# Substitutions in an antibody against a metal-sensitive transcriptional regulator

A glutamine stood at the heart of this site, on a helix studded with arginines. It belonged to the target, a metal-sensitive transcriptional regulator from Actinomycetota, and the binder was an antibody Fv. All structures and binding effects described here were computed, and none was tested experimentally.

Target sequence: MATTASTPPTREQIMVRLRRAEGQLRGVQRMLDKNAACEDVLVQLAAVTAALDQVGLHLIGERLRQCQQADGTMCSEELEQGLSTLLRHTRLSR

Starting Fv: VH: QVQLVESGGGVVRPGRSLRLSCAASGFTFSSYKMNWVRQAPGKGLEWVAYIGIDSSDKYYRDSVKGRFTISRDDSKNTLYLQMNSLRTEDTAVYYCARSGPGDEEDPEYDNAMDVWGLGTTVTVSS VL: DIVMTQSPLSLSVTPGEPASISCRSSQSLNPGGDVAQLDWYLQKPGHSPQLLIYLVINEASGVPDRFSGSGSGTEYTLKISRVEAEDVGVYYCMQDTQFPPTFGQGTKLEIK

Here is the predicted structure of the unmutated complex.
Amino acid sequence: MATTASTPPTREQIMVRLRRAEGQLRGVQRMLDKNAACEDVLVQLAAVTAALDQVGLHLIGERLRQCQQADGTMCSEELEQGLSTLLRHTRLSR
Amino acid sequence: QVQLVESGGGVVRPGRSLRLSCAASGFTFSSYKMNWVRQAPGKGLEWVAYIGIDSSDKYYRDSVKGRFTISRDDSKNTLYLQMNSLRTEDTAVYYCARSGPGDEEDPEYDNAMDVWGLGTTVTVSS
Amino acid sequence: DIVMTQSPLSLSVTPGEPASISCRSSQSLNPGGDVAQLDWYLQKPGHSPQLLIYLVINEASGVPDRFSGSGSGTEYTLKISRVEAEDVGVYYCMQDTQFPPTFGQGTKLEIK
């Protein structure tokens, strides 16, 4: 069942979203094999891309929760590295 | 052969209770999320309730919350719906349906209902 | 609750001809850019519903490839490239993007 918007995703839920995106890409391959309209394919690709960006944001959120439970010194460095990595590799920084 | 078979339906007066059962066979019941969906005579489908694996995460449509209780017994491969304080608007065919998991190449964490039972009829009338 | 509105509510098709059924949601099923949880079911006369399409575009196991799904946002479509006699029944879309899961009102497909 879909989770409520008020519940932060767990690592398991992040993995579910990633697997769903993977499956959706396989669905797009089947659409291409059936000569689906270009617009229909592009719409699904846009949805997958947006879903992957959401996974990245949720990984940062998971890390923030772990930092709240641990020694803040170590967590701050890991959080800075994670945020830098996210910004370098996503469309959010372009 | 994957199969779900409901039982326990019947004719009752408003305010009474019924307990529906759904017997599962041909798959690992404990690995699947389960749902109840109902269909009033001549009407469309209406989701009623959901239960996660290990009896986790129970959810209900608002109109039945507080009156209906979904449960499962994995040792008996059986899903249940306890329906209390029944009303005439609860009259319907009740289906049980499983959702997730699927195989690894299809989204196994989708909540789509890929196997449905045969349905059991509940009639609530004066 | 998200309201799912199907059109047409009834459809009569000559065998071998295409059919198209649309499903409109009262809110986007892609909030935040996630993949929409939009499924299609067929209920043949006298039978239980069966899954046809899940996550907008994916055919369930055993579903012929003449069935296809598309859409995003608030508009989704099920297409049957060549209708056959076995396709008779009522088609339902269902969203599970936002709790509670909700079905469209159904589209009855008949053979002309």

Numbering runs sequentially along each chain. In the starting model, light-chain CDR-L1 and CDR-L2 met at that glutamine, target Gln24. Each variant was built on and compared with the reference, meaning the best design so far.

## Light-chain Pro101Tyr

Pro101 in CDR-L3 rested against target Met1. Predicted binding was enhanced by tyrosine here, and the variant became the reference. Tyr101 made no lasting target contact, and heavy-chain Tyr59 also left Met1, so the contacts did not explain the gain.

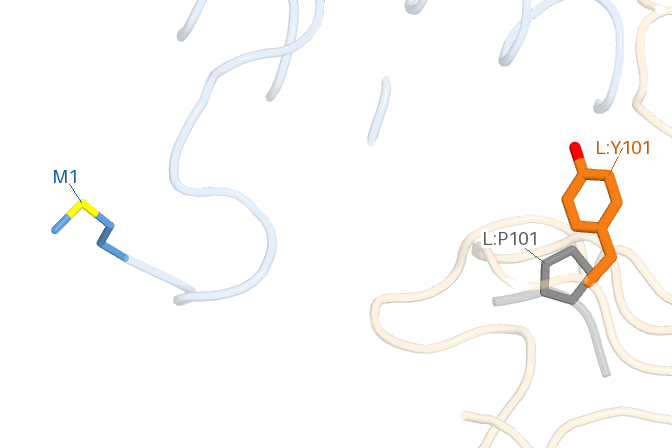
Light-chain Pro101Tyr near target Met1, with the old side chain gray, the new one orange and the target residue blue. Throughout, dashed lines are the polar contacts of just the one model drawn; only those that persist from model to model count as bonds in the text.

## Light-chain Glu59Lys

Glu59 in CDR-L2 formed salt bridges with target Arg30 and Lys34. With lysine, modelled binding weakened relative to the reference, which was kept. Lys59 found no stable partner, and the light-chain framework lost its backbone hydrogen bonds to Lys34. A positive charge was probably repelled by this basic patch.

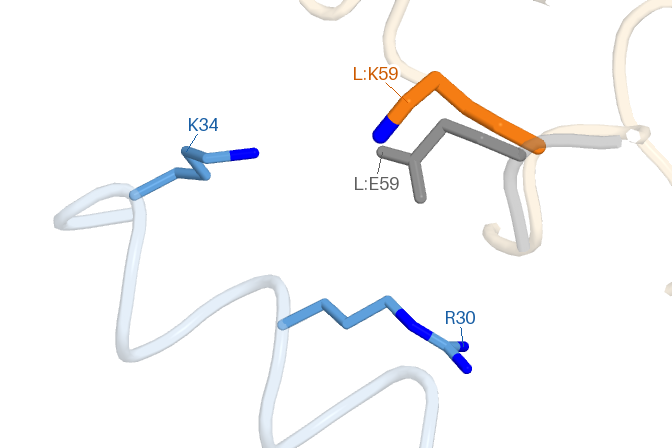
Light-chain Glu59Lys beside target Arg30 and Lys34.

## Light-chain Ile57Trp

Ile57 in CDR-L2 nestled among target Gln24, Gly27, Val28, Met31 and Gln44. Tryptophan greatly weakened predicted binding and was discarded. The complex could not be modelled reliably. Glycine leaves a hollow on a helix surface, and the one at Gly27 plausibly accommodated isoleucine but not an indole ring.

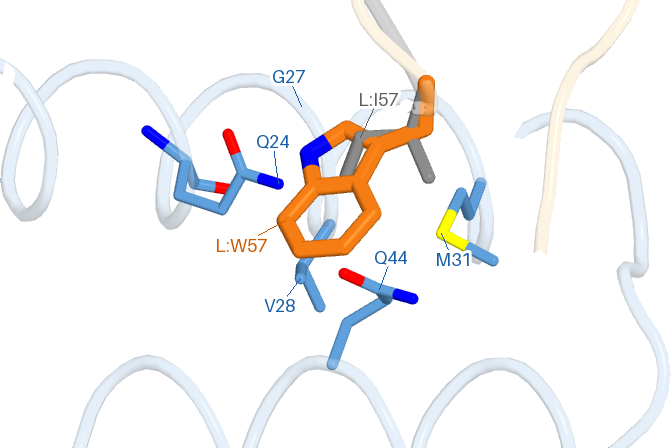
Light-chain Ile57Trp laid onto the earlier pose, with target Gln24, Gly27, Val28, Met31 and Gln44.

## Light-chain Val35Pro

Val35 in CDR-L1 lay against target Gln24. Compared with the reference, the proline variant showed a large loss of predicted affinity, so valine stayed. No dependable binding geometry emerged. Proline restricts the backbone and lacks an amide hydrogen, which may have distorted the loop.

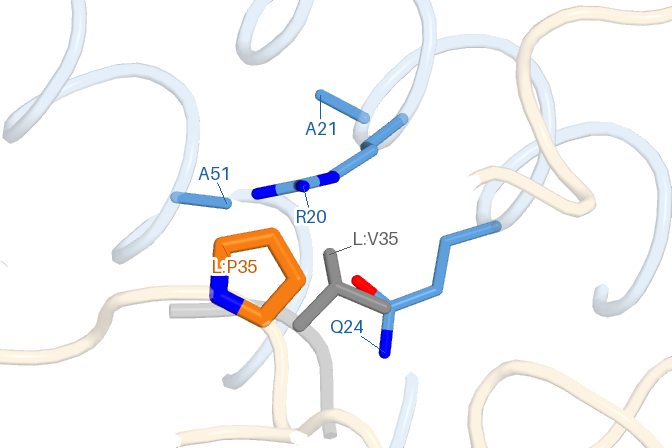
Light-chain Val35Pro with target Arg20, Ala21, Gln24 and Ala51.

## Light-chain Gly33Tyr + Glu59Tyr

Gly33 in CDR-L1 shared a backbone hydrogen bond with target Ala51, while Glu59 paired with target Arg30 and Lys34. Computed binding was diminished by the tyrosines, and neither was kept. Tyr33 preserved the backbone bond and added packing against target Ala50, but Tyr59 offered only a hydrogen bond to Lys34. The lost salt bridges were a likely cost, although neither substitution was tested alone.

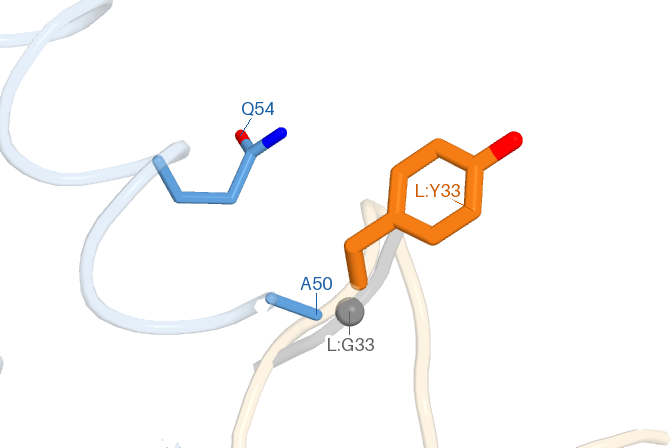
Light-chain Gly33Tyr near target Ala50 and Gln54.

## Light-chain Gly32Asp + Val35Ile

In CDR-L1, the Gly32 backbone hydrogen-bonded to target Gln54, and Val35 touched target Gln24. Predicted binding improved with the pair, giving a new reference.

The antibody shifted. Asp32 formed a salt bridge and a backbone hydrogen bond with target Arg17, and Ile35 reached target Arg20, Gln24, Val48 and Ala51. Heavy-chain Asp106 paired with target Arg19, while heavy-chain Glu108 and Tyr109 engaged Arg20 as light-chain Gln37 released it. Charge pairing, fuller packing or both could have contributed.

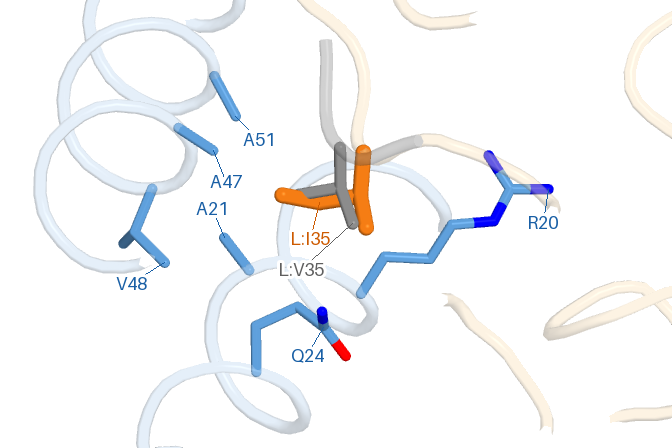
Light-chain Val35Ile among target Arg20, Ala21, Gln24, Ala47, Val48 and Ala51.

## Heavy-chain Asp106Glu

Asp106 in CDR-H3 lay against target Arg19 in a salt bridge. Glutamate left predicted binding essentially unchanged, and the reference stood. The longer acid only grazed Arg19, suggesting that this bridge contributed little.

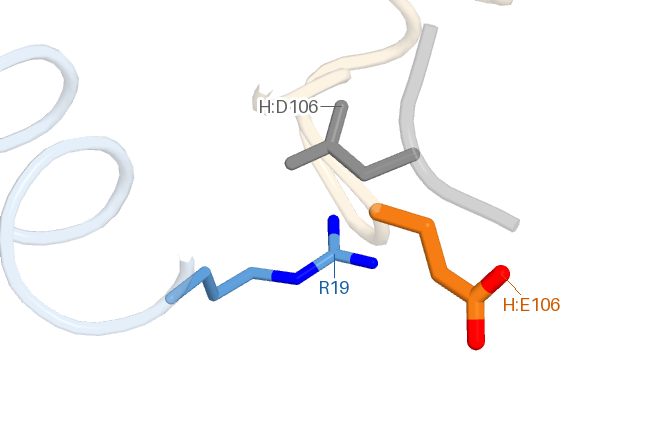
Heavy-chain Asp106Glu near target Arg19, with the old binder laid onto the new pose.

## Light-chain Ile35Met

Ile35 sat between target Arg20, Gln24, Val48 and Ala51. Against the reference, the methionine variant showed a large loss of computed affinity and was dropped. Met35 additionally touched target Ala21 and Ala47, but light-chain Asp32 and heavy-chain Asp106 lost their salt bridges. The longer, more flexible side chain may have disturbed a fit suited to compact valine or isoleucine.

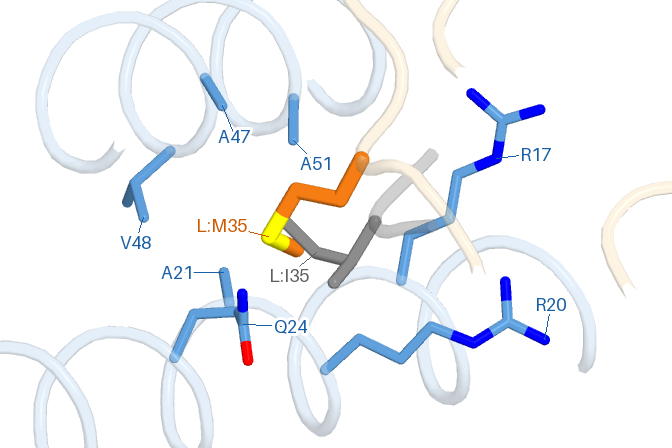
Light-chain Ile35Met among target Arg17, Arg20, Ala21, Gln24, Ala47, Val48 and Ala51.

## Heavy-chain Glu108Ser + light-chain Asp32Asn

Glu108 in CDR-H3 touched target Val16 and bonded through its backbone to target Arg20, while Asp32 held target Arg17. Modelled binding was largely unaffected by the substitutions, which were not retained. In a shifted pose, Ser108 had no persistent contact and Asn32 merely brushed target Ala50 and Gln54. Heavy-chain Asp110 and light-chain Gln37 took up Arg20, perhaps compensating.

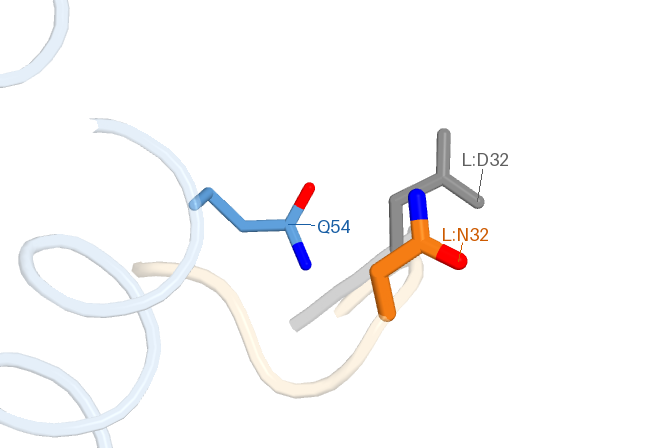
Light-chain Asp32Asn near target Gln54, with the old binder laid onto the new pose.

## Light-chain Asn58Gln

Asn58 in CDR-L2 hydrogen-bonded to target Gln24 and Arg30. The prediction for glutamine was improved binding, and this variant became the reference. Gln58 bonded only to Gln24 in this model, leaving the gain unexplained, though its extra reach may have allowed better geometry.

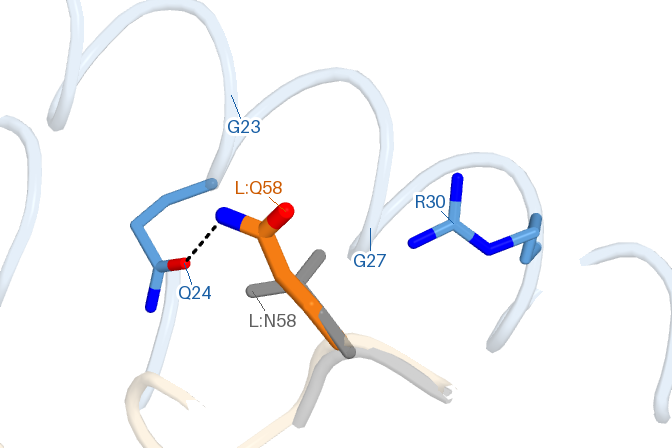
Light-chain Asn58Gln with target Gly23, Gln24, Gly27 and Arg30.

## Heavy-chain Asp103Ser + light-chain Asp32Asn

Asp103 in CDR-H3 scarcely reached target Arg19, whereas Asp32 had a salt bridge to target Arg17 and a hydrogen bond to target His58. The substitutions left expected binding about the same, and the reference remained. The pose moved, Ser103 made no consistent contact, and Asn32 skimmed target Ala50 and Gln54. The charge at position 32 again appeared dispensable, although it was never removed alone.

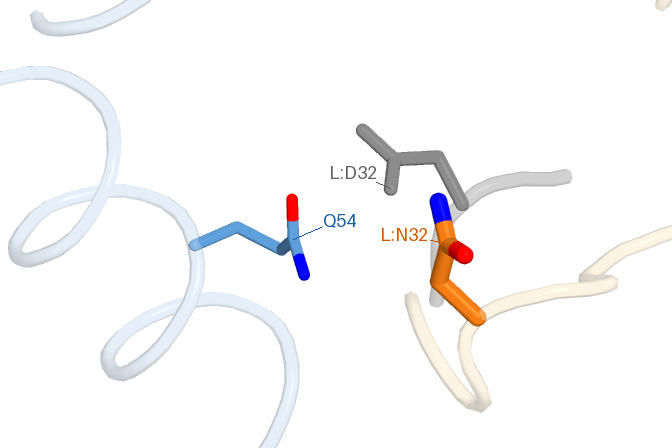
Light-chain Asp32Asn beside target Gln54, with the old binder superimposed on the new pose.

## Light-chain Gln58Thr

Gln58 hydrogen-bonded to target Gln24. In comparison with the reference, the threonine variant showed a large drop in predicted affinity, so glutamine stayed. Thr58 still bonded to Gln24, and the contacts therefore offered no explanation. A short, beta-branched side chain may have fitted less comfortably than either amide.

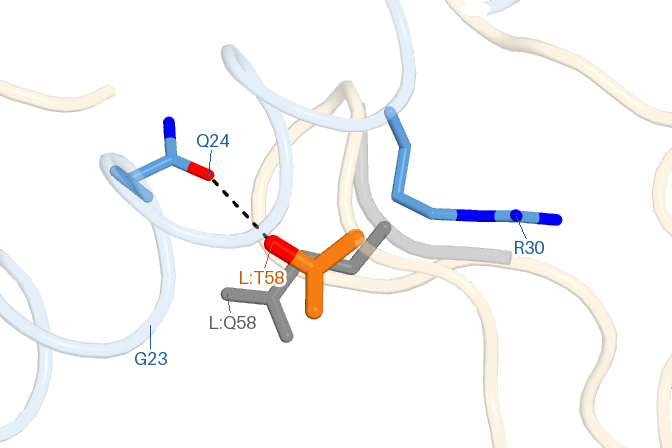
Light-chain Gln58Thr with target Gly23, Gln24 and Arg30.

## Light-chain Ile57Ser

Ile57 now covered target Gln24, Gly27, Met31 and Gln44. Serine sharply weakened modelled binding and was not kept. The antibody could not be placed with confidence. Serine was probably too small and polar for this patch, much as tryptophan had seemed too bulky.

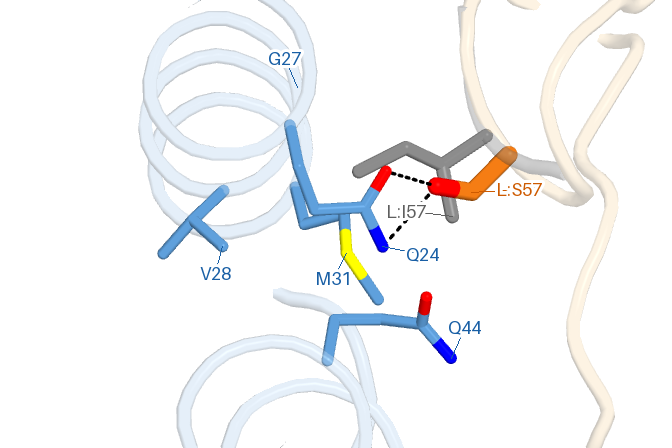
Light-chain Ile57Ser with target Gln24, Gly27, Val28, Met31 and Gln44.

## Light-chain Asp96Ser

Asp96 in CDR-L3 had no sustained contact with the target. Predicted binding was enhanced by serine, which was carried into the reference. Ser96 had no such contact either, so any benefit was presumably indirect, perhaps through the conformation of neighboring loops.

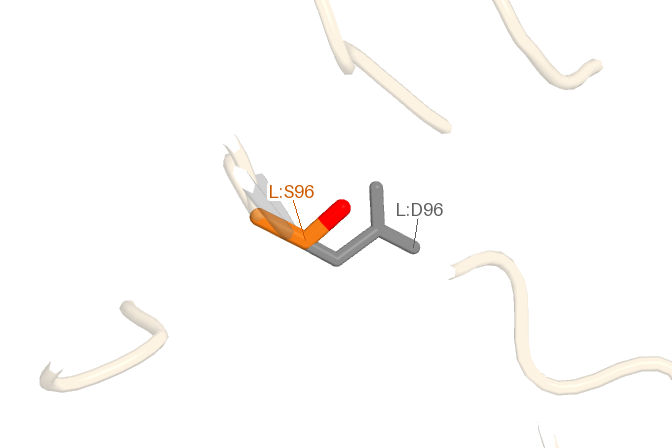
Light-chain Asp96Ser, with no target residue close enough to be drawn.

## Light-chain Asp34Asn

Asp34 in CDR-L1 formed salt bridges with target Arg17 and Arg20. With asparagine, computed binding weakened relative to the reference, and aspartate stayed. Asn34 made only a hydrogen bond to Arg17, and light-chain Asp32 lost its hold on that arginine. Because the amide is nearly the same size as the acid, the missing charge was the likely cause.

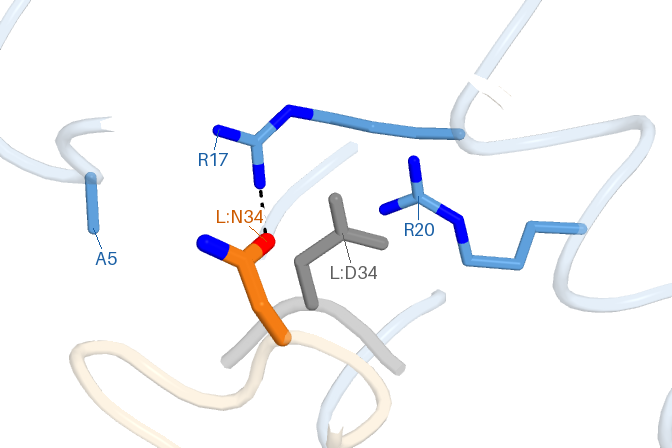
Light-chain Asp34Asn with target Ala5, Arg17 and Arg20.

## Light-chain Ile57Ser in the Ser96 background

Ile57 still lay against target Gln24, Gly27, Met31 and Gln44. Compared with the updated reference, the serine variant again showed a large loss of predicted affinity and was discarded. It yielded no reliable pose, consistent with a need for nonpolar packing here.

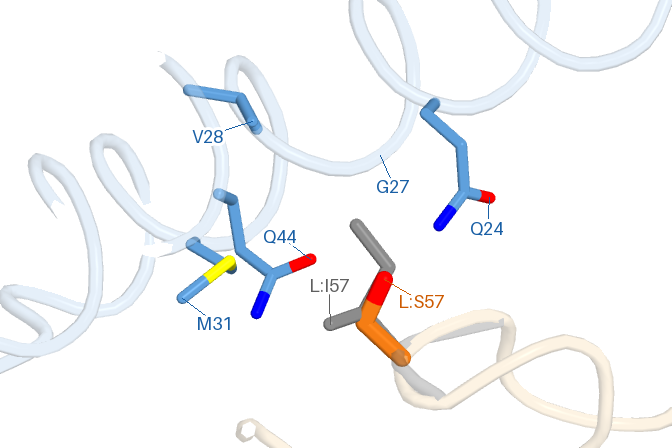
Light-chain Ile57Ser laid onto the earlier pose, with target Gln24, Gly27, Val28, Met31 and Gln44.

## The final design and what the target favored

The best design carried light-chain Gly32Asp + Val35Ile + Asn58Gln + Asp96Ser + Pro101Tyr. Its predicted binding was far better than that of the start, and its interface was modelled with moderate confidence.

Final Fv: VH: QVQLVESGGGVVRPGRSLRLSCAASGFTFSSYKMNWVRQAPGKGLEWVAYIGIDSSDKYYRDSVKGRFTISRDDSKNTLYLQMNSLRTEDTAVYYCARSGPGDEEDPEYDNAMDVWGLGTTVTVSS VL: DIVMTQSPLSLSVTPGEPASISCRSSQSLNPDGDIAQLDWYLQKPGHSPQLLIYLVIQEASGVPDRFSGSGSGTEYTLKISRVEAEDVGVYYCMQSTQFPYTFGQGTKLEIK

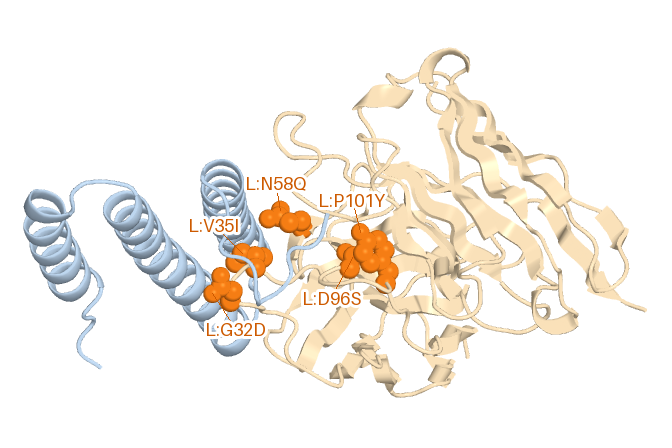
The whole final complex, with the target pale blue, the binder pale orange and side chains that differ from the start as orange spheres.

The predictions favored a closely fitted center around target Gln24. Light-chain position 57 called for a medium-sized aliphatic side chain, isoleucine, over target Gly27 and Met31. Light-chain position 35 suited a compact, beta-branched one. Glutamine was preferred at light-chain position 58, where in the final model it hydrogen-bonded to target Gln24, Arg30 and the Gly23 backbone.

On either side, the predictions favored acids: light-chain Asp34 against target Arg17 and Arg20, and light-chain Glu59 against target Arg30 and Lys34. Light-chain Asp32 and the tested heavy-chain acids seemed more replaceable, while light-chain Ser96 and Tyr101 were favored without lasting target contacts.

The light-chain changes to avoid, according to the models, were a very bulky or small polar residue at 57, proline or methionine at 35, threonine at 58, and loss of the negative charge at 34 or 59.